Bare hydrophobic side chains, charged groups and exposed backbone make competing demands on a binder, which must cover the nonpolar surface without stranding polar atoms that water had satisfied. Here that problem was posed to a nanobody by a strand, helix and neighbouring loops of a plant rhodanese domain-containing protein. Every structure and effect described came from computer prediction, not from measurement.

Target: MEGTEFHQDVVTVDVRAAKDLLGSAGYRYLDVRSVEEFNKSHVENAHNVPYMFITEAGRVKNPDFVAQVLAICKSEDHLVVACNSGGRSFRASVDLIDSGFKHIVNMGGGYSAWVDAGFAGNKPAEDLKTSCKFRP

Starting nanobody: QVKLEESGGGLVQAGRSLRLSCAASEHTSSIFLMGWFRQAPGKERESVAVINARDDSTSYADSVKGRFTISRDNAKKTLYLQMNSLKPEDTAVYYCAALLGGRRGSFSWGQGTQVTVSS

Predicted starting complex, target first:
Amino acid sequence: MEGTEFHQDVVTVDVRAAKDLLGSAGYRYLDVRSVEEFNKSHVENAHNVPYMFITEAGRVKNPDFVAQVLAICKSEDHLVVACNSGGRSFRASVDLIDSGFKHIVNMGGGYSAWVDAGFAGNKPAEDLKTSCKFRP
Amino acid sequence: QVKLEESGGGLVQAGRSLRLSCAASEHTSSIFLMGWFRQAPGKERESVAVINARDDSTSYADSVKGRFTISRDNAKKTLYLQMNSLKPEDTAVYYCAALLGGRRGSFSWGQGTQVTVSS
Repeated sequence: MEGTEFHQDVVTVDVRAAKDLLGSAGYRYLDVRSVEEFNKSHVENAHNVPYMFITEAGRVKNPDFVAQVLAICKSEDHLVVACNSGGRSFRASVDLIDSGFKHIVNMGGGYSAWVDAGFAGNKPAEDLKTSCKFRP
Repeated sequence: QVKLEESGGGLVQAGRSLRLSCAASEHTSSIFLMGWFRQAPGKERESVAVINARDDSTSYADSVKGRFTISRDNAKKTLYLQMNSLKPEDTAVYYCAALLGGRRGSFSWGQGTQVTVSS
């Protein structure tokens, strides 16, 4: 987690730079945390595609991650990729770049640093309505 | 650290054009991305246009698409913003910015140039 994983094609930025990119210049936030983490609190208008699932046996990689991202984004899209603290999102960024995404930045410090910097998270109203369709 | 200096701002009538320039005073080989940002009084700074330093691919804010064009001249180390069909809503201080690659990149900012669009 302190881990400074390095891949020469992955650019990691701090949360202020990520916020500046997400303004209005077409960068979108890709949240690679679990659905459970996302549903508790997330960046407004973020897209969620989990990079890993949390099980009793530990974390299990999402084998469909890249395909699921391609279902909601094009490889030429501009993405800020984030998890809770930066580790999952770095690895997710590597996988996306290796699959042909050209405009990926990893947000260092993740959603934790975003909240610590005082930037707002939101609870999605549309997800709650969708959840009602699938839940009692 | 890269030093950035903007020029080309001013007072202009709506519907007219301006071209902003930004000179980088040092080598830019480590720059990952450059961009133009703007801040109107009482508002948060917003990204207007960005350009990838490796392949010149661009992205624009919806409010400026089709009107503004970001470009750069690698030989002169200069970033440009061509602003056509200006509107009063485009009134702001415009900042040039550069993002260096690395483990925890942040933007380096110019001093800003005022653009004022009168109706």

Residues were numbered sequentially along each chain, not by an antibody scheme. Each mutant was built on the incumbent, the best design up to that point, and judged against it.

## Mutant 1: positions 33 and 99

The nanobody carrying L33->R in CDR1 and L99->I in CDR3 was predicted to underperform the starting design by a wide margin. L33 had rested against target L21 and Y27, and L99 against target V13, but the mutant could not be placed reliably. Burying a charge on this nonpolar patch was a plausible cause, although isoleucine's different branching may have contributed.

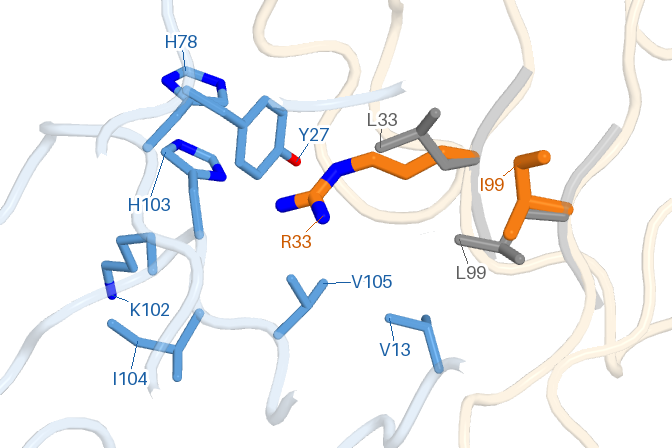
L33->R and L99->I overlaid on the earlier pose near target V13, Y27 and H103, with old side chains gray, new ones orange and target residues blue. The close-ups each come from a single predicted structure, whose polar contacts are dashed; some don't hold up in repeat predictions, and the text doesn't count them.

## Mutant 2: positions 33 and 107

The predicted effect of L33->F with F107->G was a large reduction in binding. No dependable pose emerged. In CDR3, F107 had covered A17, D20 and L21 of the target helix. Glycine removed that cover while position 33 grew bulkier, and the two effects could not be separated.

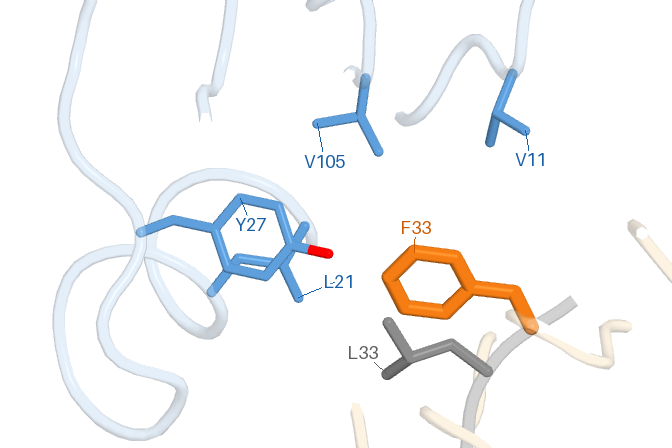
L33->F beside target V11, L21, Y27 and V105.

## Mutant 3: position 50

Carrying V50->F in CDR2, the nanobody was probably a stronger binder. Valine had only grazed target A25 and Y27, whereas phenylalanine lay against both and reached L21. Binder L99 also gained contact with L21. The ring apparently filled a hydrophobic gap, and this mutant became the incumbent.

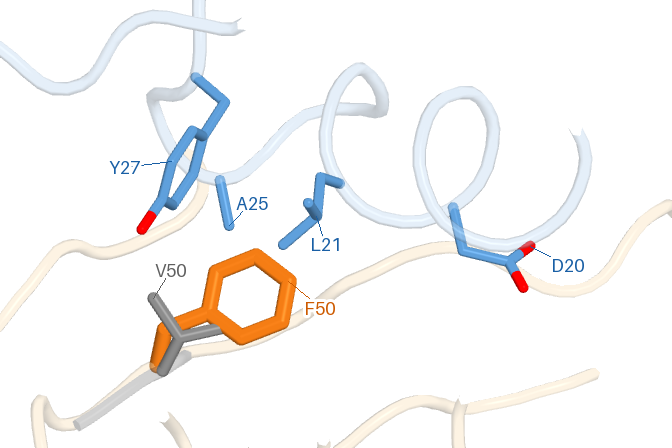
V50->F beside target D20, L21, A25 and Y27.

## Mutant 4: position 107

After F107->L, the nanobody was expected to bind much more loosely. Its placement became uncertain. Leucine kept the nonpolar character, so the size and flat face of the ring against target A17, D20 and L21 seemed to matter.

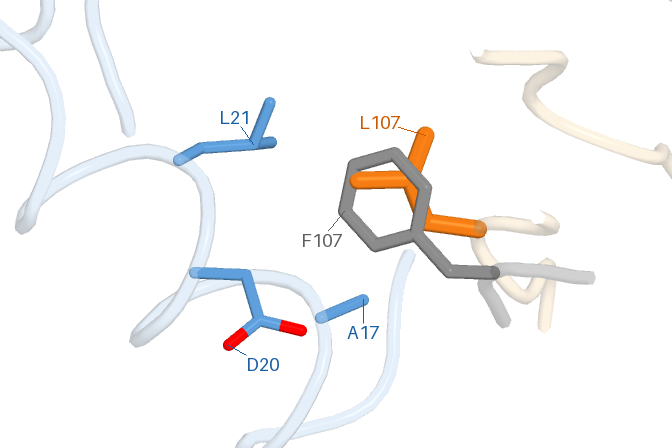
F107->L beside target A17, D20 and L21.

## Mutant 5: position 105

With G105->L in CDR3, the nanobody outperformed the incumbent in predicted binding. Glycine had formed backbone hydrogen bonds with target T12 and D14. Leucine kept them and laid a side chain over target V11 and V13.

Elsewhere, binder L33 gained contact with target L21, and binder R104 with target G108. Binder R45 lost its salt bridge to target D20, and binder G102 its backbone bond to target T12. The added nonpolar burial presumably outweighed these losses, and the substitution was retained.

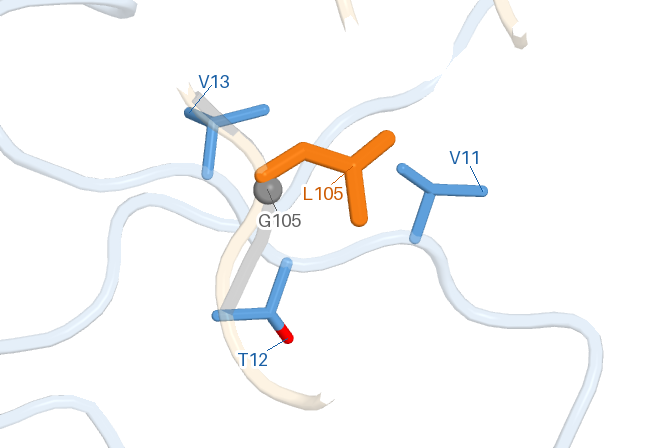
G105->L beside target V11, T12 and V13.

## Mutant 6: position 99

The computed effect of L99->Y was a steep fall in binding. Leucine had nestled against target V13 and L21, but tyrosine yielded no trustworthy pose. A longer, rigid side chain ending in a hydroxyl probably did not fit that nonpolar space.

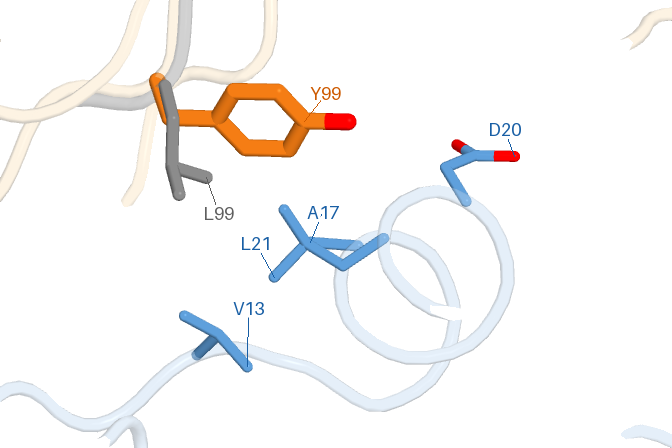
L99->Y overlaid on the earlier pose near target V13, A17, D20 and L21.

## Mutant 7: position 106

Carrying S106->N in CDR3, the nanobody was probably a far weaker binder. Serine had scarcely met target D14 and A17. Asparagine pressed against D14 and hydrogen-bonded to it, while binder L33 lost contact with target L21. These changes did not readily explain so large a decline, but they showed that an added hydrogen bond need not be a gain.

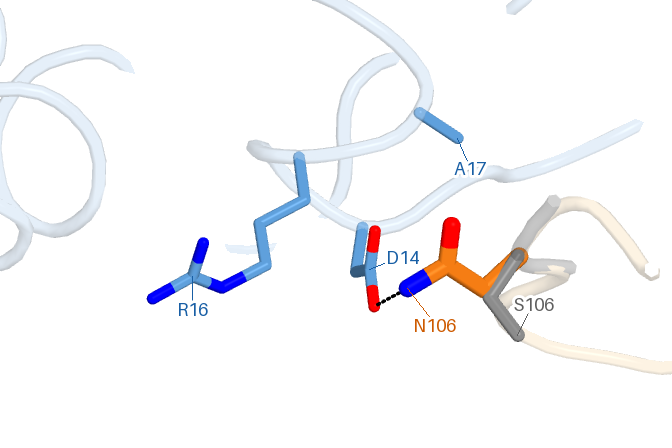
S106->N beside target D14, R16 and A17.

## Mutant 8: positions 50 and 105

After F50->V and L105->P, the nanobody likely bound much more loosely. No reliable complex was obtained. Valine gave up the ring's cover of target L21, A25 and Y27, and proline lacked the amide hydrogen used in backbone pairing. Since the starting design had tolerated V50, proline was suspect, but it was not tested alone.

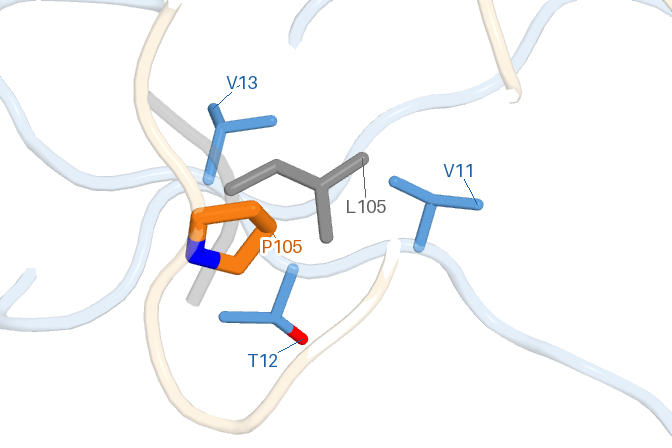
L105->P beside target V11, T12 and V13.

## Mutant 9: position 107

With F107->K, predicted binding fell far below the incumbent's. Lysine might in principle have paired with target D20, yet the model settled on no convincing pose. A flexible, charged chain was presumably a poor replacement for a ring over target A17 and L21.

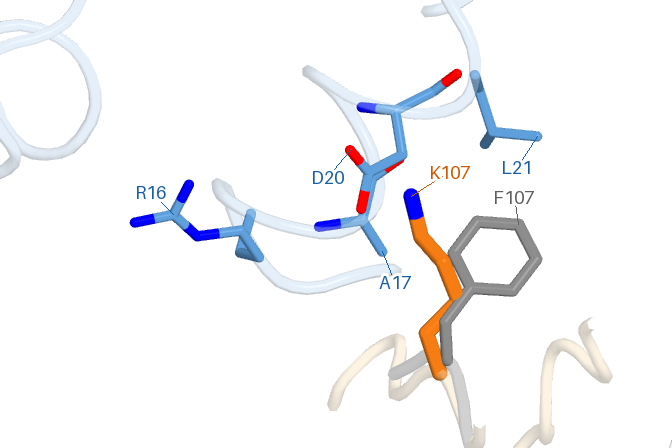
F107->K overlaid on the earlier pose near target R16, A17, D20 and L21.

## Mutant 10: position 105

The predicted effect of L105->V was a reduction in binding. Valine preserved the backbone bonds to target T12 and D14 and still met V13, but no longer reached V11. Binder L33 lost target L21, and binder R104 lost target G108. New hydrogen bonds, from the binder's G102 and R104 backbones to T12 and from its S106 to D14, apparently did not repay the lost packing.

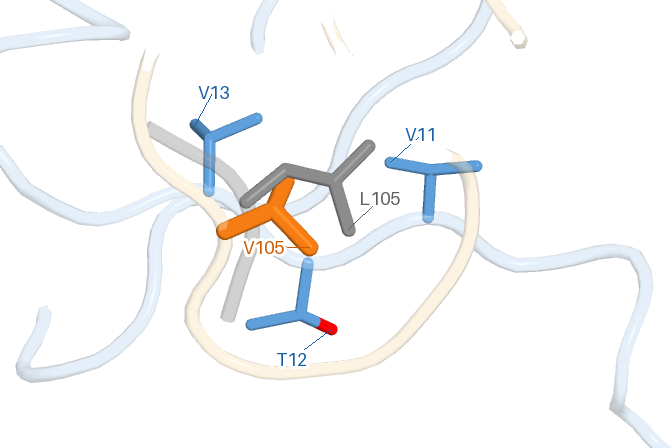
L105->V beside target V11, T12 and V13.

## Mutant 11: positions 33 and 104

Carrying L33->I and R104->S, the nanobody probably bound about as well as the incumbent. Isoleucine only brushed target L21 and Y27, where leucine had fitted closely. In CDR3, serine exchanged arginine's contact with target G108 for a hydrogen bond to the backbone of target D14. The salt bridge from binder R45 to target D20 also returned. Gains and losses may have cancelled, and neither substitution was kept.

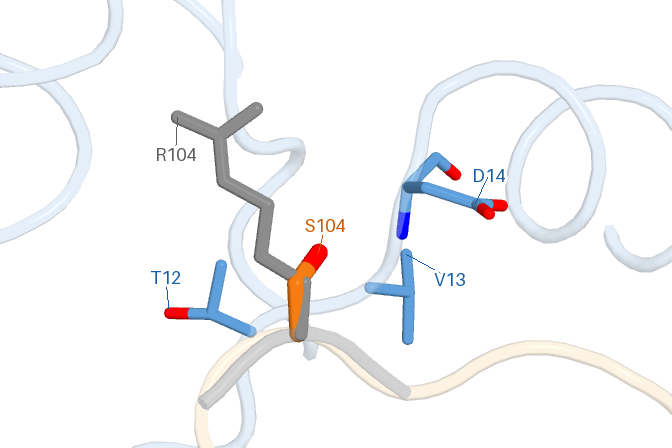
R104->S beside target T12, V13 and D14, with the old binder overlaid on the new pose.

## Mutant 12: position 59

After S59->W in CDR2, the nanobody was expected to bind far less tightly. Serine had hydrogen-bonded to the backbone of target A25, whereas the mutant had no credible pose. The indole was probably too large for the space beside that loop.

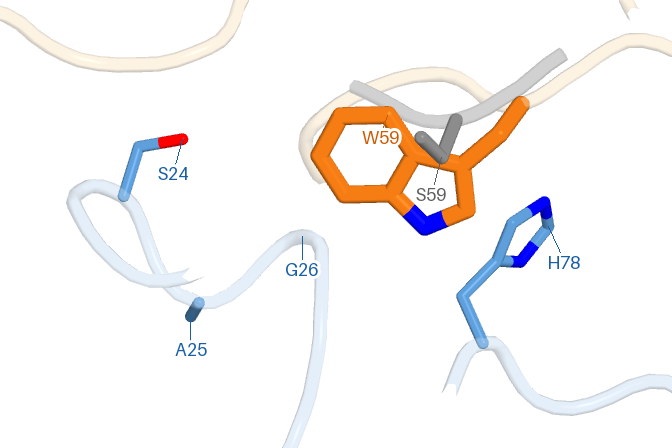
S59->W beside target S24, A25, G26 and H78.

## Mutant 13: position 59

With S59->A, the nanobody roughly matched the incumbent in predicted binding. Alanine lost the bond to target A25 and instead rested against target H78. The hydroxyl thus seemed dispensable, supporting bulk as tryptophan's problem. The incumbent was unchanged.

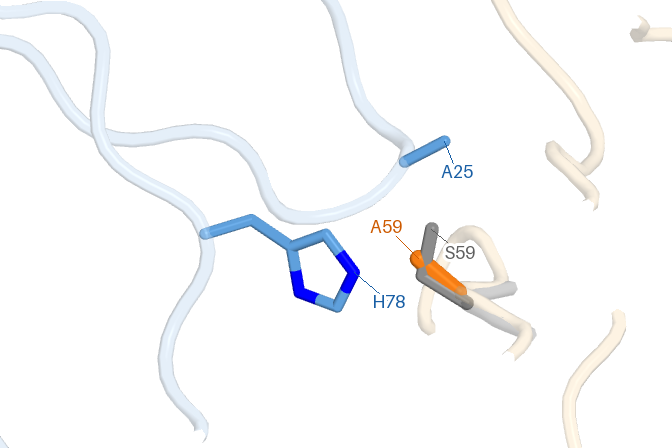
S59->A beside target A25 and H78.

## Mutant 14: position 107

The modelled effect of F107->H was a large loss of binding. The pose again became unreliable. Histidine offered a flat ring to target A17, D20 and L21, but a smaller, more polar one. Taken with leucine and lysine, this suggested that the helix needed a side chain both broad and hydrophobic.

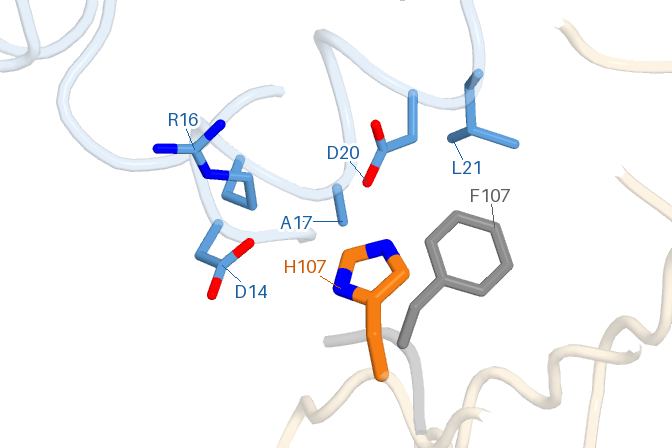
F107->H overlaid on the earlier pose near target D14, R16, A17, D20 and L21.

## Mutant 15: positions 32 and 59

Carrying F32->Y in CDR1 and S59->L, the nanobody was probably a stronger binder. Tyrosine kept phenylalanine's contacts with target V11 and V105. Leucine traded serine's hydrogen bond for packing against target A25, Y27 and H78, and binder D55 gained a hydrogen bond to target H103. A medium-sized side chain may have filled space that alanine left empty and tryptophan overran. Neither substitution was tested alone, so the gain belonged to the pair, which entered the incumbent.

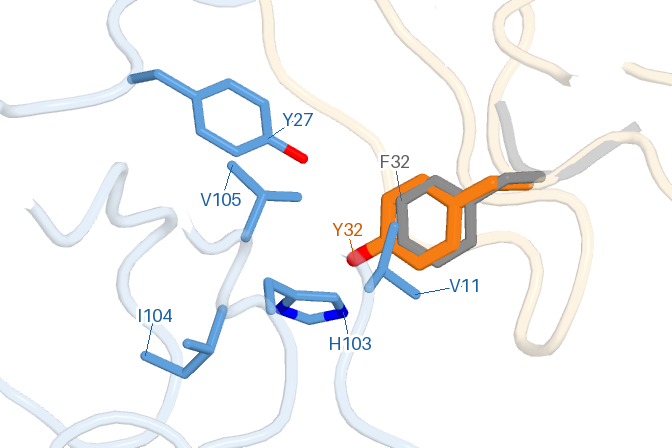
F32->Y beside target V11, Y27, H103, I104 and V105.

## Mutant 16: position 54

After R54->H in CDR2, the nanobody likely bound much as before. Neither side chain made lasting contact with the target, which fitted the neutral result. Arginine was retained.

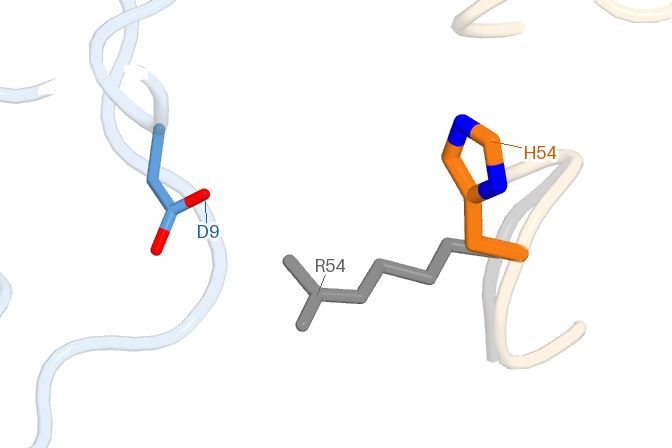
R54->H with target D9.

## Mutant 17: position 105

With L105->F, predicted binding was about level with the incumbent's. Phenylalanine reproduced leucine's packing on target V11 and V13 and its backbone bonds to T12 and D14, while binder R104 gained contacts with V13 and D14. Once both valines were covered, extra bulk seemed to add little, and leucine stayed.

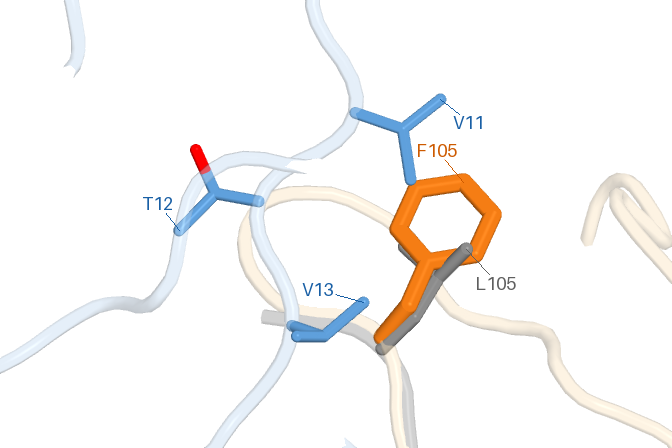
L105->F beside target V11, T12 and V13.

## The resulting design

The best design was mutant 15, which combined F32->Y, V50->F, S59->L and G105->L. It had a confidently modelled interface and was predicted to bind far better than the starting nanobody.

Final nanobody: QVKLEESGGGLVQAGRSLRLSCAASEHTSSIYLMGWFRQAPGKERESVAFINARDDSTLYADSVKGRFTISRDNAKKTLYLQMNSLKPEDTAVYYCAALLGGRRLSFSWGQGTQVTVSS

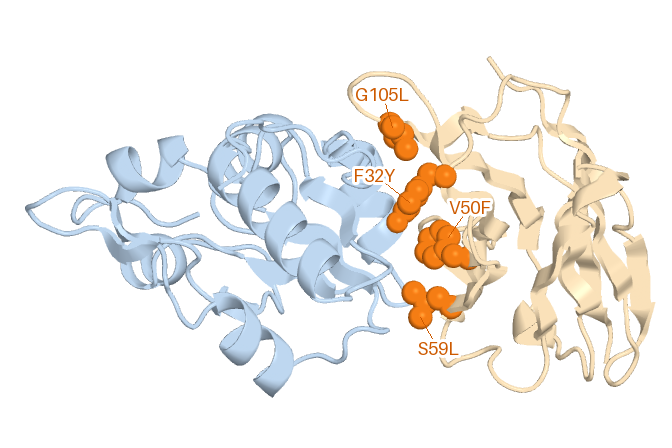
The whole final complex, with the target pale blue, the binder pale orange and side chains that differ from the start as orange spheres.

The predictions favored close nonpolar cover of the target's V11, V13, L21, A25 and Y27. On the binder, this meant phenylalanine at 50 and at 107, and leucine at 99. Position 105 needed a side chain long enough to reach both target valines, either leucine or phenylalanine, on a backbone able to pair with target T12 and D14. L33 completed the patch, and Y32 with L59 was favored as a pair. Around this core, binder E46 and S47 hydrogen-bonded to the target's S24–A25 loop, binder D55 and S57 bonded to target H103, and framework F37 and W109 lay against target D20.

The predictions disfavored smaller or polar replacements at binder position 107, tyrosine at 99, tryptophan at 59, asparagine at 106 and valine at 105. Arginine at 33 and proline at 105 were also suspect, though seen only in double mutants. Added hydrogen bonds did not by themselves improve predicted binding, whereas every improvement came with fuller hydrophobic packing.